Interviewer: What is this target, and where does the binder sit on it? These are the sequences at the outset, each numbered straight along its chain.

Target: MTTIKLSTPVEHSGVTYSEISFDDPTVGDLAAADLVKGETHQMLAVLSSMSGVPIPALKKIKAKEFAKFSKAIDLGNEPEPTTGE

Starting nanobody: QVQLQESGGGLVEAGGSLRLSCLGSGLTSSTLYLGWFRQAPGKEREFVASIKRSSDTTNYADSVKGRFTISRDNAKNTVYLQMSSLKPEDTAVYYCAGGNLFDIDVWGQGTQVTVSS

The predicted pose of the binder on its target:
Amino acid sequence: MTTIKLSTPVEHSGVTYSEISFDDPTVGDLAAADLVKGETHQMLAVLSSMSGVPIPALKKIKAKEFAKFSKAIDLGNEPEPTTGE
Amino acid sequence: QVQLQESGGGLVEAGGSLRLSCLGSGLTSSTLYLGWFRQAPGKEREFVASIKRSSDTTNYADSVKGRFTISRDNAKNTVYLQMSSLKPEDTAVYYCAGGNLFDIDVWGQGTQVTVSS
């Protein structure tokens, strides 16, 4: 589980998020990407499924902080097609 | 029609415990999460905890980790928030809510929790 604290809190539907926690992704979380189009929205859908935070709230996060979220969704992917060296 | 009904709020001394219940009716498969939010007087509504309906995957605000536990009973369509080691800053109206990837779709009416020092 990874917790990302936001230096600038985001607000959506009257809820303020100052941190977001992610469990390890499941295959069901990865499948959330099928619900949207576009690489960025697909990544947001996976993150939303992992965290319970709606996509519109995730979209308000500063781009520099977004790189931390990319690590959270890469746990299920091998970085190379060869063995996991 | 989807409805959420909270219960279990009340007055409790600091360090005490309280369990909130949220009964869901009319829930469909499009509701992926049930969760708890809270709003103290003069403050914004904030996330407390959530649980996926398809699994036991949970998520917590940092301020409540280790003190609050969210759980569910699918047979009763009920979600619980077990609150322990309560502090005066936990005083708020607690709302049950259901949502999906795109929005929080349904809110309960709220239940007051008051923690005295």

Designer: The target is a tail assembly chaperone, an E/41/14-like protein from Rhizobiaceae, and the sequence may be only one domain of it. Chaperones of this family help build phage tails.

The site combines a strand edge, around the target's Val15, Thr16, Glu19 and Ser21, with a helical face and the loops beside it, from Asp29 and Leu35 through Ser48 to Ile55. In the starting model, the nanobody's framework lies along the strands. Its CDR2 reaches Asp29 and Ser21, and its CDR3 covers Leu35, Val36 and Ile55.

Interviewer: How firm are the structures and outcomes?

Designer: They are all computed, not measured: a structure prediction model scores each modelled interface, and the effect on binding is inferred from that. Whether any of these designs binds is unknown.

Interviewer: The first step is Y33L, in CDR1. What does Tyr33 do?

Designer: Its aromatic side chain packs on the target's Gly52, in a loop. With Leu33, predicted affinity falls, and the template stays as it is. The model finds no dependable placement for Leu33, so the contacts don't explain the result. Losing the flat ring is a plausible cause.

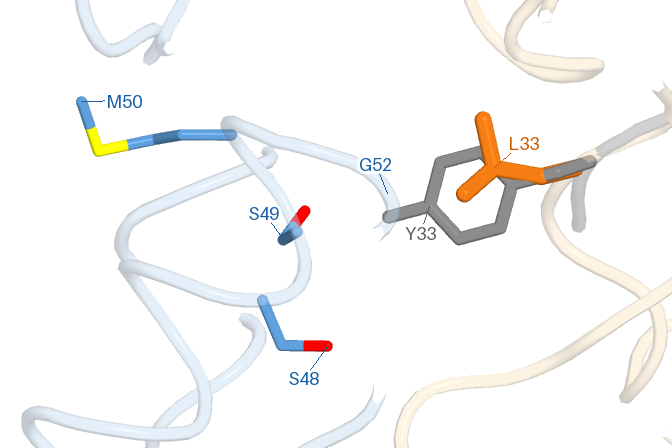
Y33L near the target's Ser48, Ser49, Met50 and Gly52, with the old side chain in gray, the new one in orange and the target's residues in blue. Throughout, dashed lines are the polar contacts of just the one model drawn; the text goes by what most predictions agree on, which may be fewer bonds.

Interviewer: Next, N59S + F102K, in CDR2 and CDR3.

Designer: Asn59 packs on the target's Ser21, and its side chain hydrogen-bonds to the backbone of Ser21 and Ser51. Phe102 packs on Val36 and Ile55. Predicted binding is reduced, so neither edit is kept. Neither new residue is placed reliably. A charged Lys probably suits that greasy patch poorly, but the two effects can't be separated.

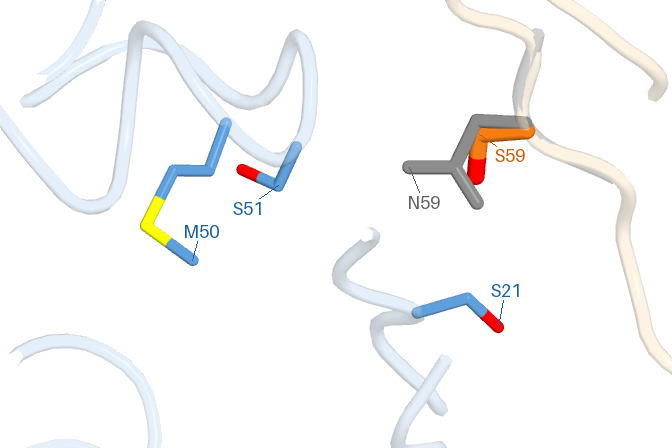
N59S, laid onto the earlier design's pose, near the target's Ser21, Met50 and Ser51.

Interviewer: And F102Y + D103E, both in CDR3?

Designer: Phe102 has the nonpolar packing just described, while Asp103 hydrogen-bonds to the target's His12 and Ser13. The pair lowers predicted affinity and is dropped. Again the model gives no trustworthy position for either residue. Tyr adds a polar group and Glu adds length; either might disturb the fit.

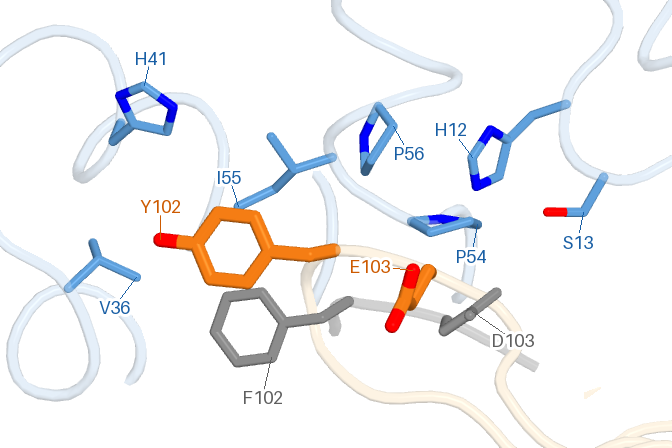
F102Y + D103E near the target's His12, Ser13, Val36, His41, Pro54, Ile55 and Pro56.

Interviewer: Then D103E returns with a different partner, N59R.

Designer: So Asn59's bonds to the backbone of Ser21 and Ser51 are at stake, along with Asp103's to His12 and Ser13. Predicted binding is essentially unchanged, and the template stays. Arg59 packs on the target's Met1, Ser21 and Ser51 and bonds to the backbone of Met50 and Ser51. Glu103 only grazes Pro54. Perhaps the longer Arg's gains offset what is lost at 103.

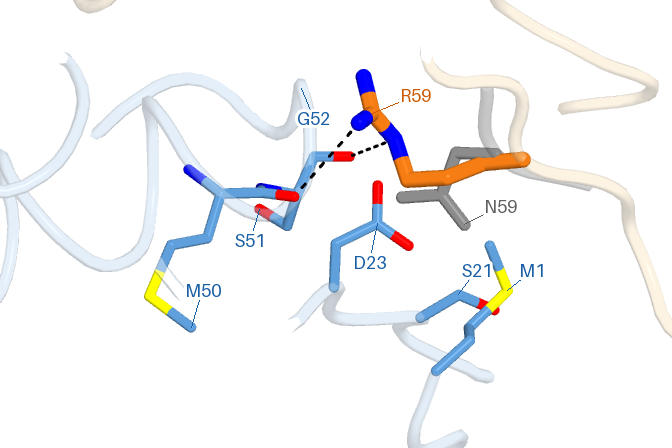
N59R near the target's Met1, Ser21, Asp23, Met50, Ser51 and Gly52.

Interviewer: L101F + F102L reshapes the tip of CDR3. What is there beforehand?

Designer: Leu101 packs on the target's Leu35, Ser48 and Ser49, and its backbone bonds to Ser48 and to the backbone of Ile55. Phe102 packs on Val36 and Ile55. Predicted affinity drops, and both edits are discarded. With neither side chain confidently placed, the cause stays open; moving the bulk from 102 to 101 may simply fit worse.

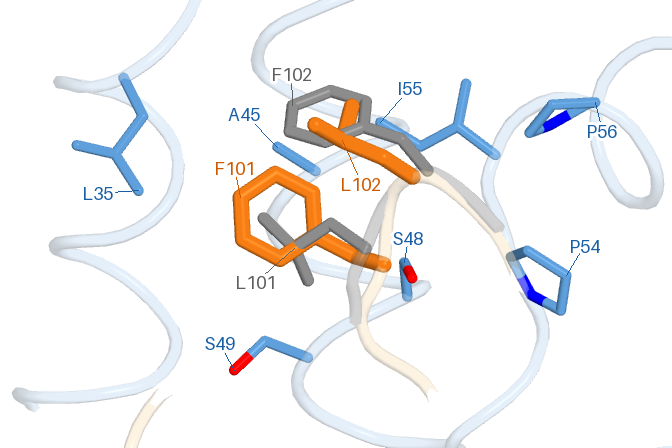
L101F + F102L near the target's Leu35, Ala45, Ser48, Ser49, Pro54, Ile55 and Pro56.

Interviewer: Now a single edit in CDR2, K52I.

Designer: Lys52 forms a salt bridge with the target's Asp29, on a helix, and its side chain bonds to the backbone of Ser49. Predicted binding is reduced by the edit, which is not carried forward. The model is unsure where Ile52 goes, but Ile has no charge to pair with Asp29, a likely reason for the loss.

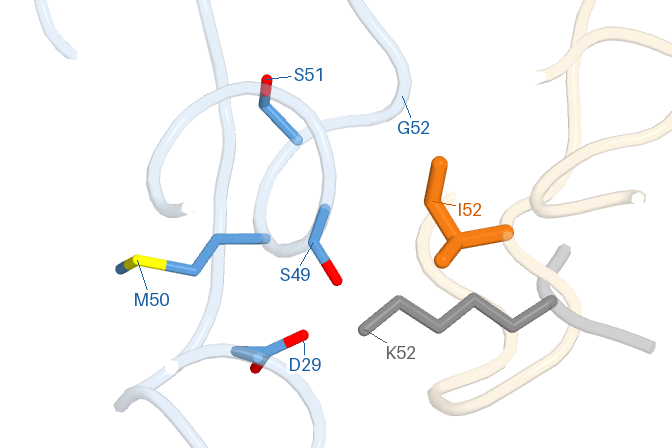
K52I near the target's Asp29, Ser49, Met50, Ser51 and Gly52.

Interviewer: N59D comes alone. It looks like a small change.

Designer: It is small in size: Asn59, which packs on Ser21 and bonds to the backbone of Ser21 and Ser51, becomes an acid of nearly the same shape. Even so, predicted affinity falls and the template stands. Asp59 has no reliable placement. Since size barely changes, the new negative charge is the likelier problem.

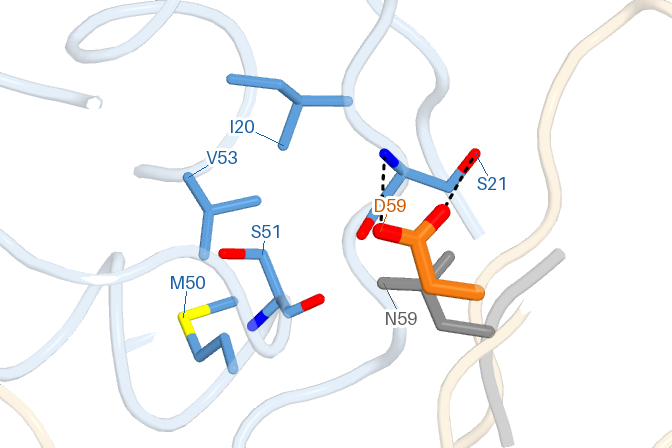
N59D near the target's Ile20, Ser21, Met50, Ser51 and Val53.

Interviewer: G99W puts the largest side chain where there was none.

Designer: Gly99, in CDR3, has no steady contact with the target. With Trp99, predicted binding is improved, and the edit joins the template. Trp99 packs on the target's Gly52 and Pro54, and its side chain bonds to the backbone of Gly52. Leu101 loses its backbone bond to Ser48. The broad new ring probably more than pays for that.

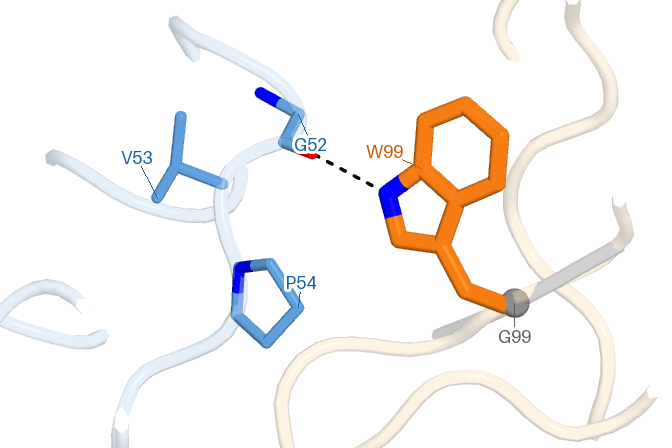
G99W near the target's Gly52, Val53 and Pro54.

Interviewer: With Trp99 in place, the next step is K52N.

Designer: Lys52 now bonds to Ser49's side chain as well as its backbone, and keeps the salt bridge with Asp29. Predicted affinity falls, so Lys52 stays. Asn52 makes no steady contact with the target, and Asn59 loses its bond to the backbone of Ser51. Asn is polar but shorter and uncharged, so it can't replace the salt bridge.

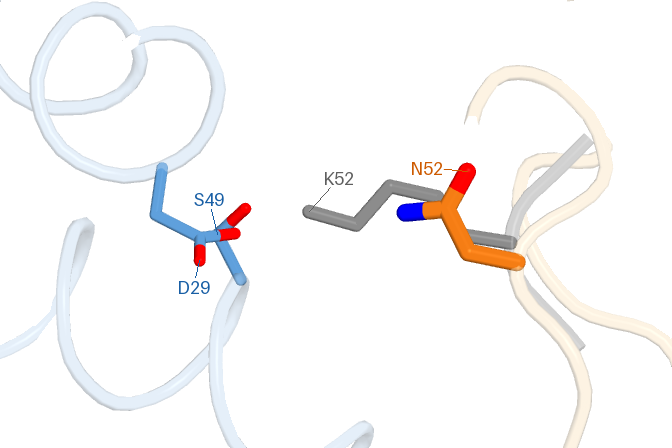
K52N near the target's Asp29 and Ser49.

Interviewer: N59A + W99L trims two side chains at once.

Designer: In the template, Asn59 packs on Ser21 and bonds to the backbone of Met50 and Ser51; Trp99 packs on Gly52 and Pro54 and bonds to Gly52's backbone. The pair reduces predicted binding and goes no further. Ala59 hardly reaches Ser21, and Leu99 hardly reaches Gly52. Less surface and fewer polar contacts fit the decline, though the shares are unknown.

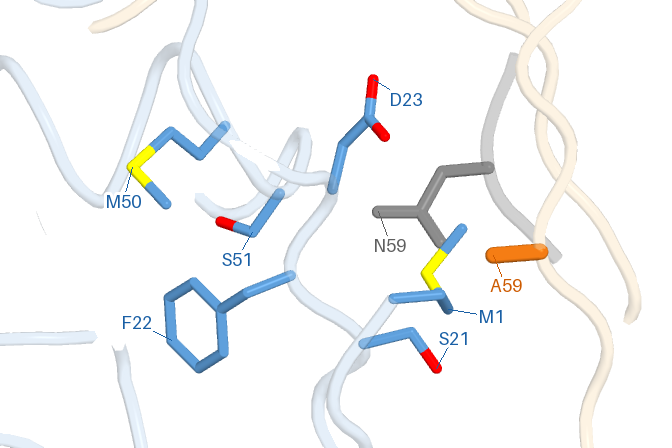
N59A near the target's Met1, Ser21, Phe22, Asp23, Met50 and Ser51.

Interviewer: Position 59 again, now N59W.

Designer: The same Asn59 contacts are at stake: Ser21, and the backbone of Met50 and Ser51. Predicted affinity rises, and Trp59 enters the template. It packs on the target's Met1, Ser21, Met50 and Ser51, with side-chain bonds to the backbone of Ser21 and Met50. Trp99 gives up its packing on Gly52. A wide, uncharged aromatic likely covers this surface better.

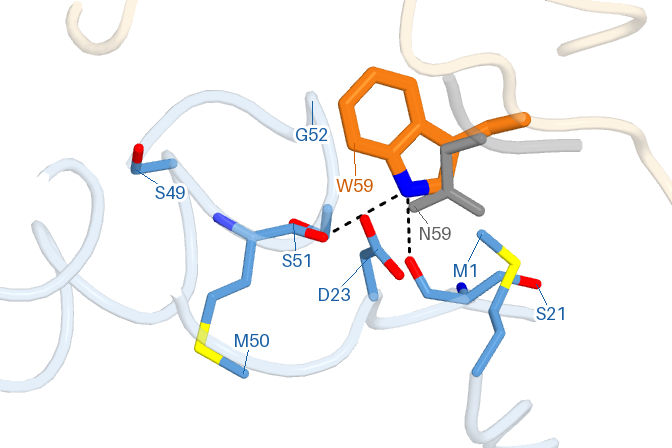
N59W near the target's Met1, Ser21, Asp23, Ser49, Met50, Ser51 and Gly52.

Interviewer: L32W + L101I pairs CDR1 with CDR3.

Designer: Leu32 has no steady target contact. Leu101 packs on Ser48 and Ser49, and its backbone pairs with that of Ile55. Predicted binding is improved, and both edits are carried forward. Trp32 packs on the target's Leu35; Ile101 keeps its earlier contacts and adds packing on Ala45 and Ile55. Phe102 loses Ile55, and Asp103 loses Ser13. Added nonpolar contact is the probable gain, but the pair can't be split.

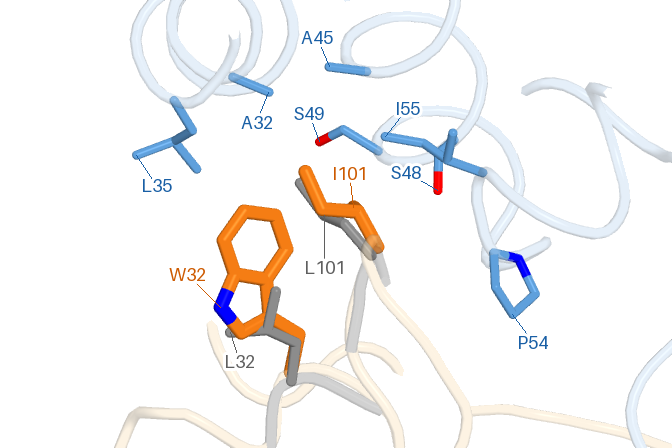
L32W + L101I near the target's Ala32, Leu35, Ala45, Ser48, Ser49, Pro54 and Ile55.

Interviewer: N100S + I101M stays in CDR3.

Designer: Asn100 only brushes the target's Pro54, while Ile101 packs on Ala45, Ser48, Ser49 and Ile55. Predicted affinity is unchanged, and the template keeps Asn100 and Ile101. Ser100 still only brushes Pro54. Met101 picks up Leu35 but leaves Ser48 and Ser49, and Phe102 loses its packing on Val36. The exchange of contacts seems roughly even.

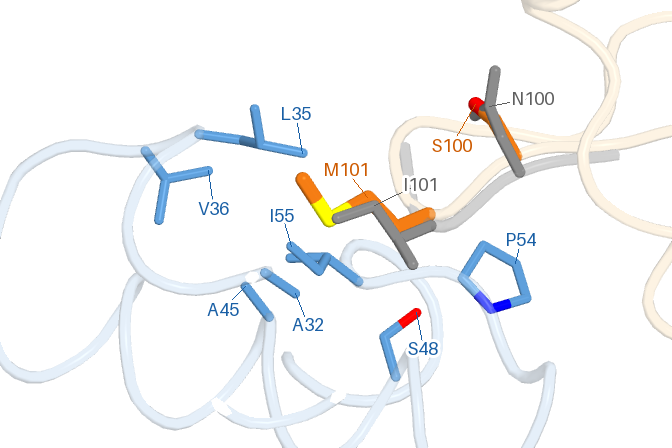
N100S + I101M near the target's Ala32, Leu35, Val36, Ala45, Ser48, Pro54 and Ile55.

Interviewer: Y33I + F102L replaces two aromatics.

Designer: Tyr33 packs on Gly52 and its side chain bonds to the backbone of Ser48 and Ser49; Phe102 packs on Val36. Predicted binding is sharply reduced, and both edits are rejected. Ile33 keeps only Gly52, and Leu102 makes just slight contact around Val36 and Ile55. Losing two aromatic rings together may explain the size of the drop.

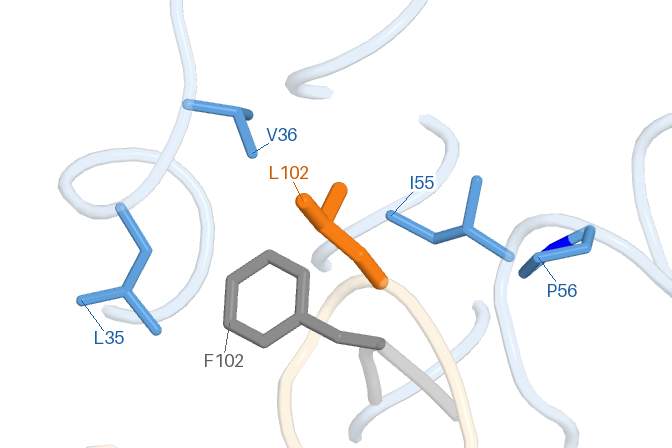
F102L, from the Y33I + F102L pair, near the target's Leu35, Val36, Ile55 and Pro56.

Interviewer: Y33W + T57S?

Designer: Tyr33 has those same contacts, and Thr57, in CDR2, packs on the target's Asp23. Predicted affinity rises, so Trp33 and Ser57 go into the template. Trp33 packs on Ser48, Ser49 and Gly52, without Tyr33's hydrogen bonds; Ser57 scarcely meets Asp23. The larger ring is the likelier source of the gain, though no step tests it alone.

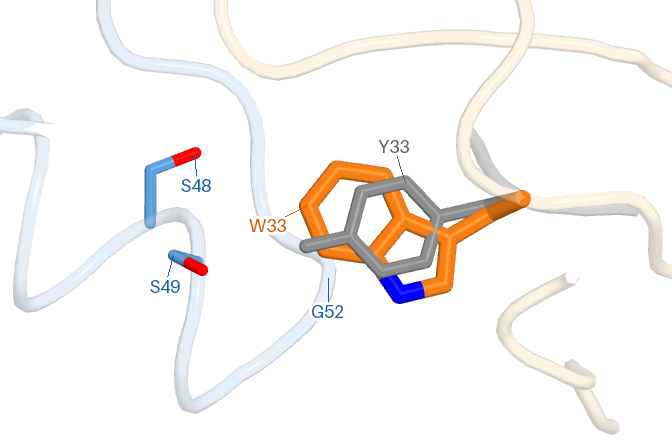
Y33W near the target's Ser48, Ser49 and Gly52.

Interviewer: And F102T, on its own?

Designer: Phe102 packs on the target's Val36. Predicted binding is reduced, and Phe102 stays. Thr102 merely skims Pro54 and Pro56. It is smaller and more polar, which probably leaves Val36 poorly covered.

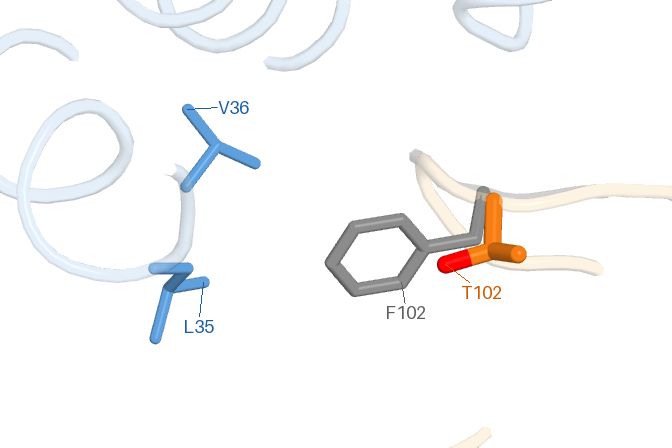
F102T near the target's Leu35 and Val36.

Interviewer: Which design stands at the end?

Designer: The template from the Y33W + T57S step is the overall best. It differs from the start by L32W, Y33W, T57S, N59W, G99W and L101I, and its predicted affinity is far higher.

Final nanobody: QVQLQESGGGLVEAGGSLRLSCLGSGLTSSTWWLGWFRQAPGKEREFVASIKRSSDSTWYADSVKGRFTISRDNAKNTVYLQMSSLKPEDTAVYYCAGWNIFDIDVWGQGTQVTVSS

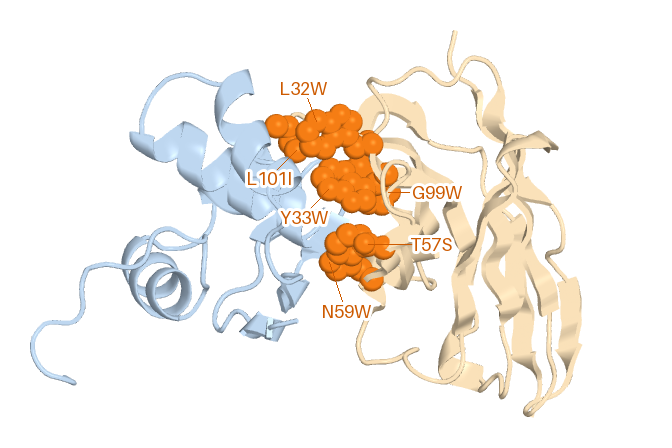
The whole final complex, with the target in pale blue, the binder in pale orange and the side chains that differ from the start as orange spheres.

Interviewer: What, then, does this target want from a binder?

Designer: The predictions favor broad aromatics over the target's Ser48 to Pro54 stretch and neighboring Ser21. Trp99 and Trp59 each help as single edits. At 59, Asp does worse even alone, and the small residues Ser and Ala appear only in losing pairs. At 33, Trp comes out ahead in a pair, while Leu alone does worse and Ile shares in the steepest drop.

They also favor a positive charge at 52, facing Asp29: both Ile and Asn lose there. Phe102 should stay, since Thr fails alone and Lys, Tyr and Leu fail in company.

At 101, a medium-sized nonpolar side chain suits the pocket by Ala45 and Ile55. Ile arrives in a winning pair, Met in a neutral one, and Phe in a losing one. Trp32, facing Leu35, is promising but never isolated. Asp103 is a reasonable default for His12, as Glu brings no gain in either pairing.

What to avoid is an acid at 59, an uncharged residue at 52, and trimming the aromatics at 33 and 102.